Target, a DUF2249 domain-containing protein from Pseudomonadota: MNNSHPHILLDVRGLEAPEPLERVLDALAVLPLGQRLCMLIDREPHPLYGILDNNHFQYQVATLPDHRYQILIWHKD

Starting binder, a 115-residue nanobody (VHH): QVQLQESGGGLVQAGGSLRLSCAASGSIRNIVAGTWYRQAPGKQREWVATMTSDDYIEYASSVEGRFTLSRDNAKNTVYLQMNSLKPEDTAVYYCNLRTLRRSYWGQGTQVTVSS

This is the structural model for those sequences.
Amino acid sequence: MNNSHPHILLDVRGLEAPEPLERVLDALAVLPLGQRLCMLIDREPHPLYGILDNNHFQYQVATLPDHRYQILIWHKD
Amino acid sequence: QVQLQESGGGLVQAGGSLRLSCAASGSIRNIVAGTWYRQAPGKQREWVATMTSDDYIEYASSVEGRFTLSRDNAKNTVYLQMNSLKPEDTAVYYCNLRTLRRSYWGQGTQVTVSS
């Protein structure tokens, strides 16, 4: 990973609903300002995007090989 | 201090329908998701369905096509419409409303489906 910023890794691959959503919300509740959460998941987390938008987070979605998704999340300025 | 109250449970024959309601006793600000769970005696709690604050809905595969989440903003109430009920649906059903930092739970309502 060639990122210049530290990431907090949340790997929820292999988990069934609703556990990925519950875990990402728990992580976001304690995510420090200026830090980034990197969630790795094996399906697109459609329920999450509206929550992020409505709760003042920014995010970037990357589609990885083998139906994997990487969602990088941080507090909006 | 805020409590959730489920209602609408009861005894129903297989193939029947019930509508569960979940109402809060006071105001909860910034709800991000509402979730129904169920728990049969001697089993772990099972996820049933989730609705997010922007009305995205996801169901457990065991209930998809038979159960429908909805809400009534005027009454500040979340509903679970349960159709085509099976004996396997017998459980205590719990409503959870969640903000980013807190979860609120009801006491549960019993649903019993006889064959």
């Amino acid at each position: 990973m060639n990122n210049s910023h530290p990431h907090i890794l949340l790997d929820v691959r292999g988990l069934e609903a609703p556990e990925p959503l519950e875990r990402v919300l728990d992580a976001l509740a304690v995510l420090p300002l200026g830090q980034r959460l990197c969630m790795l998941i094996d399906r697109e987390p459609h329920p999450l995007y509206g929550i992020l938008d409505n709760n003042h987070f920014q995010y970037q979605v990357a589609t990885l090989p083998d139906h994997r998704y990487q969602i990088l999340i941080w507090h909006k300025d | 201090q805020v409590q959730l109250q489920e209602s609408g449970g009861g005894l129903v024959q297989a193939g029947g329908s019930l509508r569960l309601s979940c109402a809060a006793s006071g105001s909860i600000r910034n709800i991000v998701a509402g979730t129904w769970y169920r728990q049969a005696p001697g089993k772990q709690r099972e996820w049933v369905a989730t609705m997010t604050s922007d009305d995205y809905i996801e169901y457990a595969s065991s209930v998809e096509g038979r159960f429908t989440l909805s809400r009534d903003n005027a009454k500040n109430t979340v509903y679970l419409q349960m159709n085509s009920l099976k004996p396997e649906d017998t459980a205590v059903y719990y409503c959870n409303l969640r903000t980013l930092r807190r979860s609120y739970w009801g006491q549960g309502t019993q649903v019993t489906v006889s064959s």

The site is largely helical. It combines the target's nonpolar Leu21, Leu25, Leu28, Ala29, Pro47 and Ile51 with Gly50, the acidic Glu22 and Asp26, and the polar Asn54 and Asn55. Phe57 joins it from a strand, and Ala17 and Pro18 from a loop. Numbering is sequential along each chain and follows no antibody scheme. Nothing here is measured: all structures and effects on binding are model predictions. Each mutant is built on and compared with the template, the best design up to that point.

Mutant 1 combines Arg98→Gln and Leu100→Arg in CDR3, and the binder is predicted to underperform the template by a wide margin. In the template, Arg98 lies against target Leu25 and forms a salt bridge with Asp26, while Leu100 meets target Phe57. The mutant cannot be placed reliably on the target. Removing an ion pair and bringing a charge to a nonpolar patch could each be responsible.

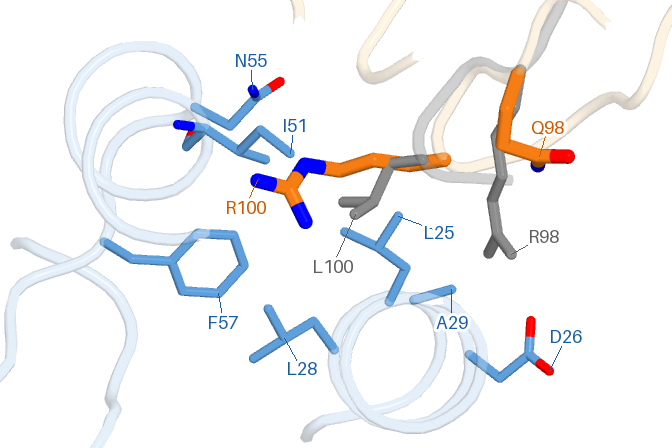
Arg98→Gln and Leu100→Arg, overlaid on the template's pose near target Leu25, Asp26 and Phe57, with old side chains gray, new ones orange and target residues blue. Only one of the repeated predictions is pictured each time, with dashes for its possible hydrogen bonds; the discussion ignores those that don't recur across predictions.

Mutant 2 carries Ala33→Val in CDR1, and prediction places it level with the template. The alanine has no persistent contact, whereas the larger valine reaches target Leu21. There appears to be room for the extra methyl groups but little reward, and Ala33 stays.

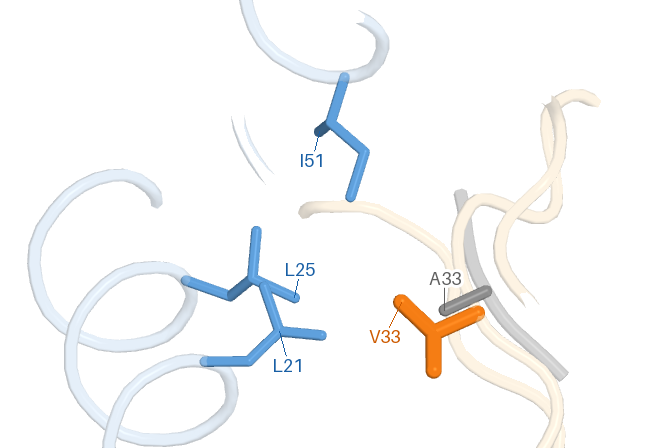
Ala33→Val with target Leu21, Leu25 and Ile51.

Mutant 3 pairs Tyr56→Lys in CDR2 with Leu100→Phe, which together lower predicted affinity relative to the template. Lysine keeps the tyrosine's contact with target Pro47 but loses His46. Phenylalanine extends beyond target Phe57 to Leu25, Leu28, Ile51 and Asn55. Target Glu22 meanwhile exchanges its hydrogen bond with the binder's framework Tyr37 for a salt bridge with Arg98. A charged side chain beside a proline ring may cost more than the wider packing returns, although the changes are not separated here.

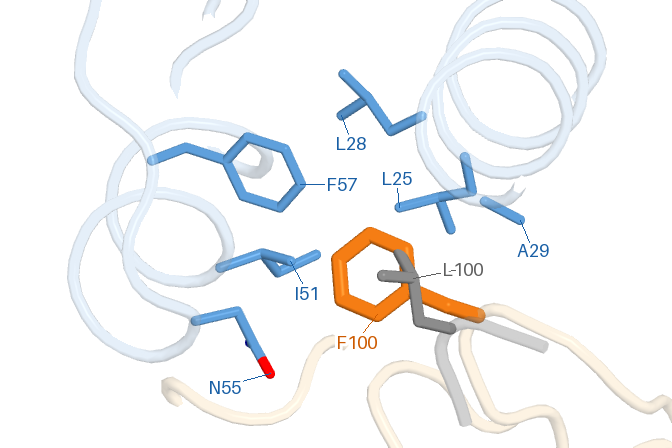
Leu100→Phe with target Leu25, Leu28, Ile51, Asn55 and Phe57.

Mutant 4 has Thr52→Met in CDR2, and its computed affinity stays about level with the template's. The long, flexible methionine retains the threonine's contacts with target Pro47 and Ile51 and adds Leu21. As at binder position 33, reaching Leu21 brings no evident benefit, and the change is not kept.

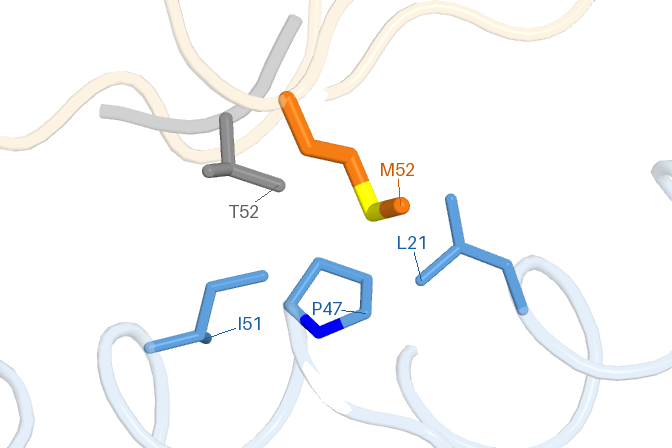
Thr52→Met with target Leu21, Pro47 and Ile51.

Mutant 5, bearing Asp54→Leu in CDR2 and Leu100→Trp, is expected to perform far below the template. The original side chains rest against target Gly50 and Phe57, respectively, but the mutant has no dependable binding orientation. Tryptophan may be too bulky for the patch around Phe57, or leucine may suit the exposed CDR2 loop poorly; neither is tested alone.

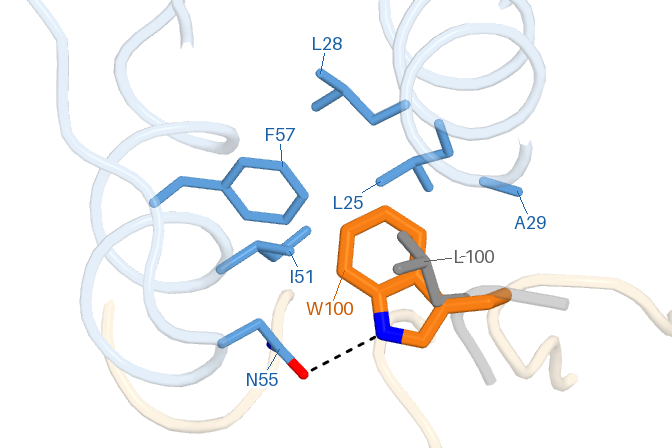
Leu100→Trp with target Leu25, Leu28, Ile51 and Phe57.

Mutant 6 introduces Tyr56→Asn and, in CDR3, Arg101→Thr, and the binder is predicted to outperform the template. Asparagine gives up target His46 but stays on Pro47. Threonine settles against target Ala29, which the arginine only grazes. Smaller side chains may fit these positions more easily, though the contacts do not show which change matters. Both enter the template.

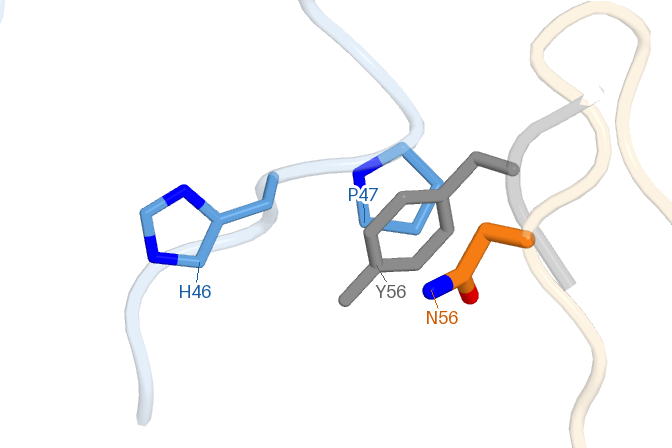
Tyr56→Asn with target His46 and Pro47.

Mutant 7 changes the same CDR2 position again, Asn56→Ile, and its predicted binding ranks above the template's. Both residues contact target Pro47, but a compact hydrocarbon side chain is plausibly a better partner for the proline ring than a polar amide. The surroundings also adjust. Binder Tyr37 gains contact with target Pro18, and binder Asp54 lies against target Gly50 and hydrogen-bonds to target Asn54, while binder Thr101 eases away from Ala29. Ile56 is carried forward.

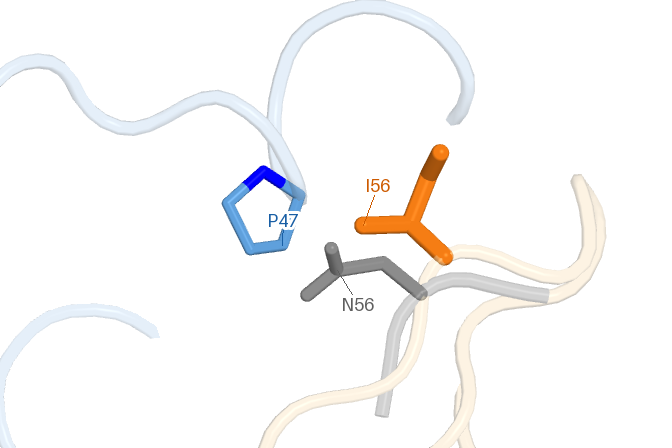
Asn56→Ile with target Pro47.

Mutant 8 combines Glu58→Asp in CDR2 with Thr101→Ile, and modelled affinity drops from the template's baseline. Glutamate forms a salt bridge with target Arg43 and lies against Pro47; aspartate, one carbon shorter, only brushes Ala17 and Arg43. Isoleucine makes firmer contact with target Ala29, and binder Leu100 gains Ala29 but loses Asn55. The shorter reach at position 58 is a possible cause, but its effect is not isolated. Neither change is kept.

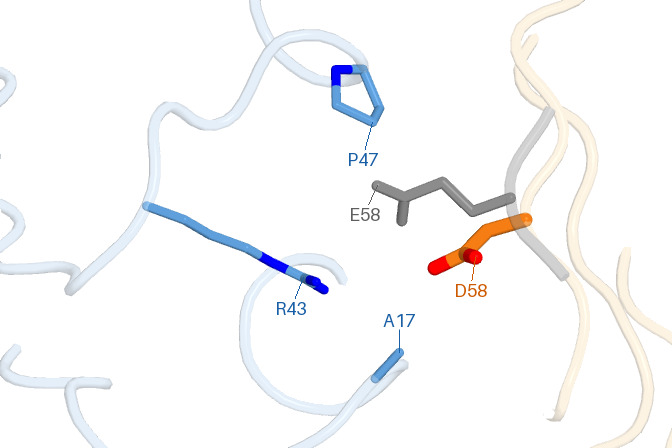
Glu58→Asp with target Ala17, Arg43 and Pro47.

Mutant 9 has Val32→Leu in CDR1 and Ser53→Ile in CDR2, and its predicted affinity sinks below the template's. Leucine adds target Asn55 to the valine's contact with Ile51. Isoleucine presses against target Gly50, Ile51 and Asn54, where serine makes only glancing contact. However, binder Asp54 loses both Gly50 and its hydrogen bond, and binder Leu100 trades Asn55 for Ala29. The added bulk seems to displace neighbouring interactions.

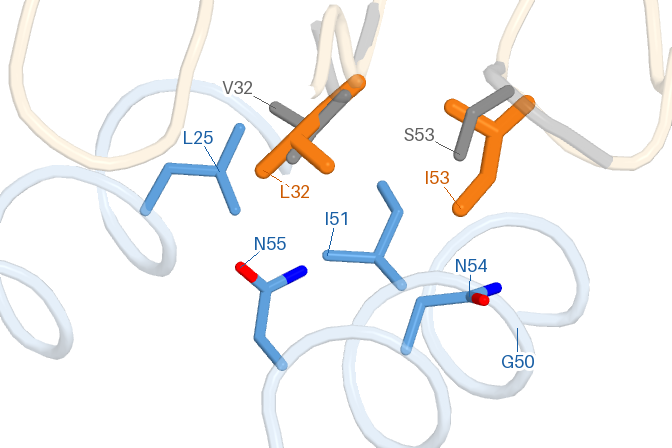
Val32→Leu and Ser53→Ile with target Gly50, Ile51, Asn54 and Asn55.

Mutant 10, bearing Leu100→Phe alone, is computed to perform like the template. Leucine contacts target Asn55 and Phe57, and the aromatic ring additionally covers Leu25, Leu28, Ala29 and Ile51. The salt bridge from binder Glu58 to target Arg43 disappears, perhaps offsetting the wider packing. The template is unchanged. This result suggests that the lysine is the likelier liability in mutant 3, although that mutant has a different background.

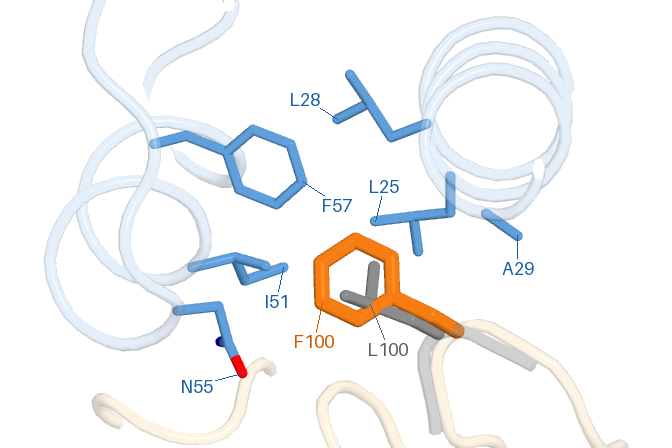
Leu100→Phe with target Leu25, Leu28, Ala29, Ile51, Asn55 and Phe57.

Mutant 11 joins Leu100→Phe to Ser103→His, also in CDR3, and the binder is predicted to outperform the template. Phenylalanine covers the same broad patch as in mutant 10. Histidine lightly approaches target Glu22 and Asp26, whereas serine has no lasting contact. Binder Arg98 gains a hydrogen bond to the Glu22 backbone, and binder Asp54 loses its bond to target Asn54. Comparison with mutant 10 points to His103 as the deciding addition when Phe100 is present. Its own contacts are too faint to explain this, so it may act by helping to position Arg98. Both changes enter the template.

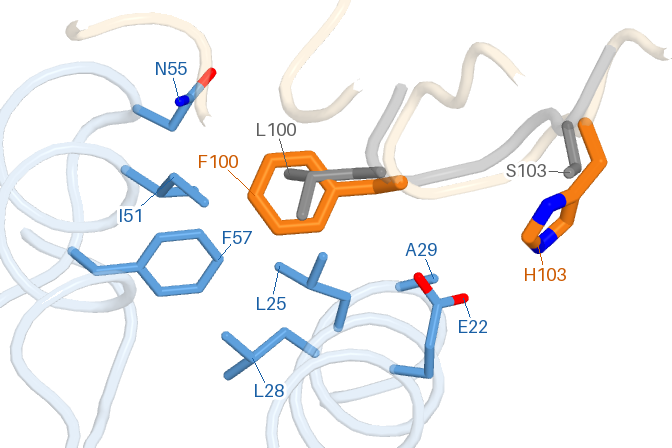
Leu100→Phe and Ser103→His with target Glu22, Leu25, Leu28, Ile51 and Phe57.

Mutant 12 carries Arg98→Asp and Phe100→Leu, and prediction places it far below the template. Arginine forms salt bridges with target Glu22 and Asp26, bonds to the Glu22 backbone and lies along Leu25; aspartate merely skims Leu25. Leucine retains only Leu25 and Asn55 from the ring's footprint. New hydrogen bonds from binder Tyr37, Asp54 and His103 do not compensate. A negative charge facing an acidic surface is probably unfavorable, and the reduced packing may add to the loss.

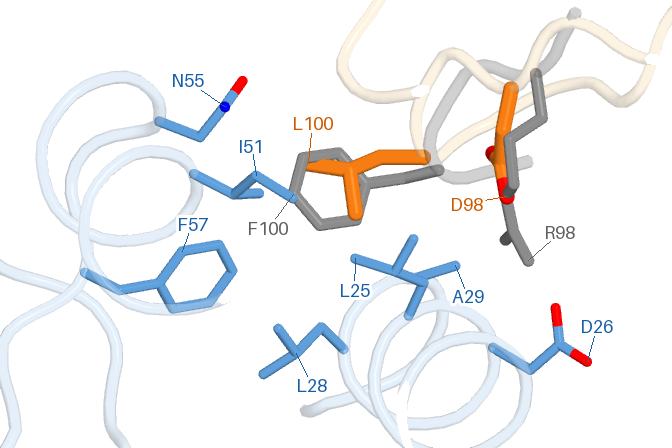
Arg98→Asp and Phe100→Leu with target Leu25, Asp26, Leu28 and Phe57.

Mutant 13 makes the single change Asp54→Tyr, which keeps predicted affinity at the template's baseline. Aspartate contacts only target Gly50. Tyrosine also lies against target Ile51 and Asn54 and hydrogen-bonds to Asn55. The contacts do not explain why this larger footprint yields no gain, and Asp54 stays.

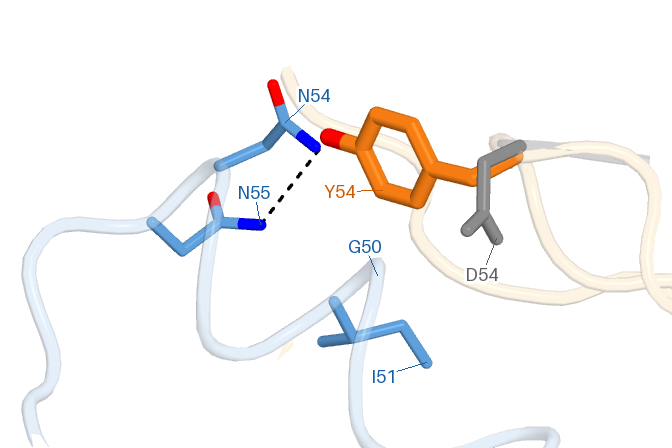
Asp54→Tyr with target Gly50, Ile51, Asn54 and Asn55.

Mutant 14 pairs Thr52→Phe with Asp54→Asn, and its computed affinity falls below the template's. Phenylalanine keeps target Pro47 and Ile51 and reaches Leu21, as methionine does in mutant 4. Asparagine stays on target Gly50 and adds a hydrogen bond to the Pro47 backbone. Neither position loses a contact, so the decline has no obvious source. A rigid ring may fit less easily than the flexible methionine, but the pair leaves this unresolved.

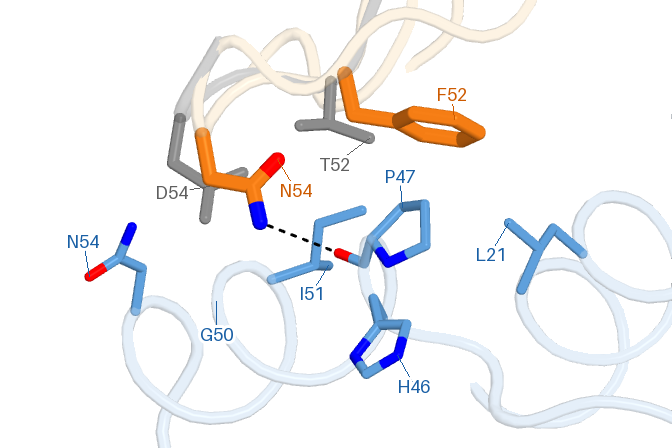
Thr52→Phe and Asp54→Asn with target Leu21, Pro47, Gly50 and Ile51.

Mutant 15, bearing Phe100→Val and His103→Asn, is expected to underperform the template greatly. Valine still meets target Leu28, Asn55 and Phe57 but misses Leu25, Ala29 and Ile51, and asparagine makes no sustained contact. Binder Arg98 loses its backbone hydrogen bond, and binder Asp54 and Glu58 lose their contacts with Gly50 and Pro47, although Tyr37 regains its bond to target Glu22. Together, the smaller CDR3 side chains appear to loosen the interface as far away as CDR2.

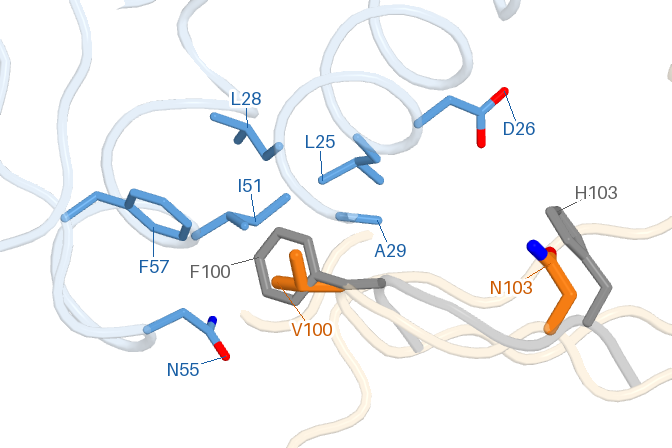
Phe100→Val and His103→Asn with target Leu25, Asp26, Leu28, Ile51 and Phe57.

Mutant 16 carries only Arg98→His, and the binder is predicted to fall far short of the template. The arginine's network with target Glu22, Leu25 and Asp26 gives way to a complex with no well-defined arrangement. Histidine is shorter and mostly uncharged at neutral pH, so it probably cannot bridge the acidic side chains. This change isolates the importance of Arg98 and agrees with mutants 1 and 12.

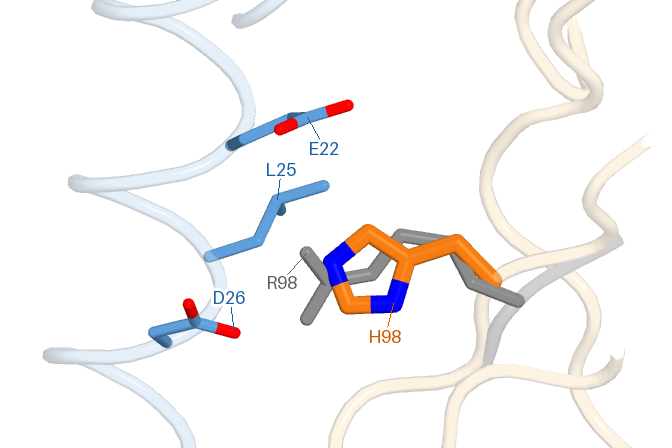
Arg98→His with target Glu22, Leu25 and Asp26.

Mutant 17 combines Thr35→Asp in CDR1 with Ser53→Lys, and its modelled binding ranks far below the template's. The threonine and serine sit at the edge of contact with target Glu22 and Ile51, respectively, and no trustworthy placement emerges for the mutant. Aspartate could repel Glu22, while lysine would bring bulk and charge beside the nonpolar Ile51. Either could account for the result.

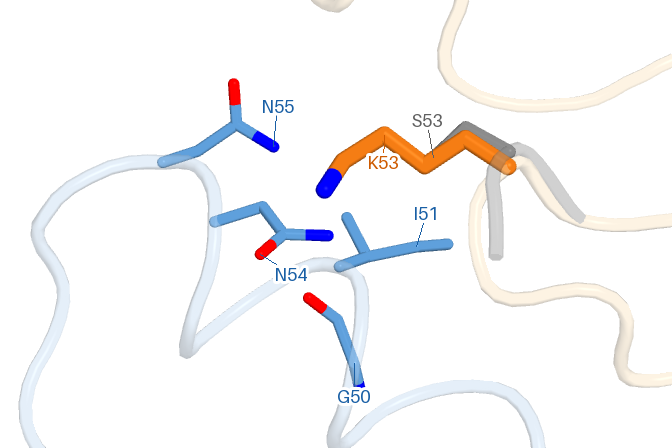
Ser53→Lys, overlaid on the template's pose near target Gly50, Ile51, Asn54 and Asn55.

Mutant 18 has Ser53→Leu and Ile56→His, which lower predicted affinity relative to the template. Leucine lies against target Ile51 and Asn54, where serine only grazes Ile51. Histidine keeps target Pro47 and adds His46, as the original tyrosine does. The wider contacts do not account for the loss, though crowding at position 53 or greater polarity at position 56 would fit the earlier mutants.

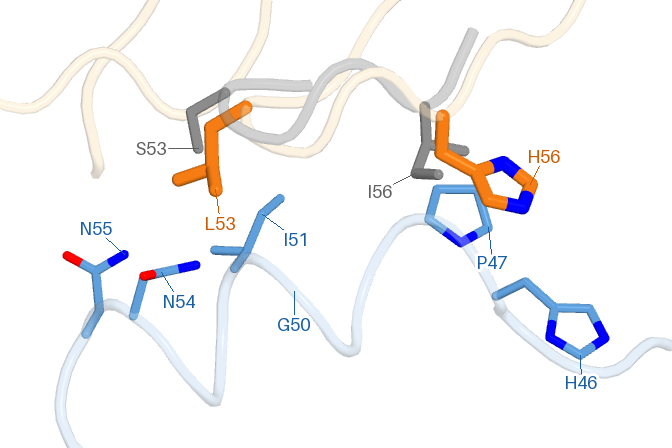
Ser53→Leu and Ile56→His with target His46, Pro47, Ile51 and Asn54.

Mutant 19 carries Glu58→Tyr, and its expected affinity stays about level with the template's. In this template the glutamate contacts target Pro47 and no longer pairs with Arg43. Tyrosine keeps Pro47 and adds Ala17 and Leu21. The negative charge therefore seems dispensable here, but the ring offers no advantage and is not adopted.

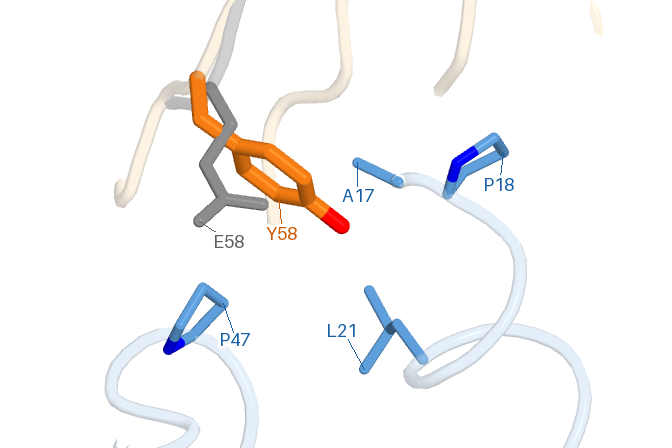
Glu58→Tyr with target Ala17, Pro18, Leu21 and Pro47.

The best design overall is mutant 11, which differs from the start by Tyr56→Ile, Leu100→Phe, Arg101→Thr and Ser103→His. It is predicted to bind far better than the starting nanobody, and its interface is modelled with confidence.

Final binder: QVQLQESGGGLVQAGGSLRLSCAASGSIRNIVAGTWYRQAPGKQREWVATMTSDDIIEYASSVEGRFTLSRDNAKNTVYLQMNSLKPEDTAVYYCNLRTFTRHYWGQGTQVTVSS

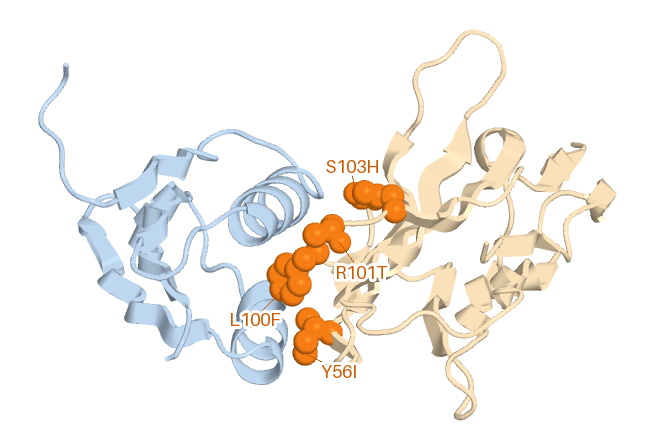
The final complex, with the target pale blue, the binder pale orange and the side chains that differ from the start as orange spheres.

The predictions favor a binder anchored through CDR3. Position 98 calls for arginine, whose long, positive side chain lies along target Leu25 and engages Glu22 and Asp26. Position 100 does best with phenylalanine, spread over target Leu25, Leu28, Ala29, Ile51, Asn55 and Phe57, but its advantage appears only alongside His103. In CDR2, a compact nonpolar residue such as Ile56 suits target Pro47. Thr101 accompanies a predicted gain without being tested alone. Binder Val32 and Thr52 cover target Ile51, Asp54 and Glu58 rest on Gly50 and Pro47, and framework Tyr37 and Trp47 meet the loop bearing target Pro18.

The clearest change to avoid is replacing Arg98. On the evidence of paired changes only, the predictions also disfavor arginine, tryptophan or valine at position 100, larger residues in place of Ser53, lysine or histidine at position 56, and an acid at position 35 near target Glu22. Positions 33, 52, 54 and 58 each accept a larger side chain without predicted benefit, so added contact alone is a poor guide for this target.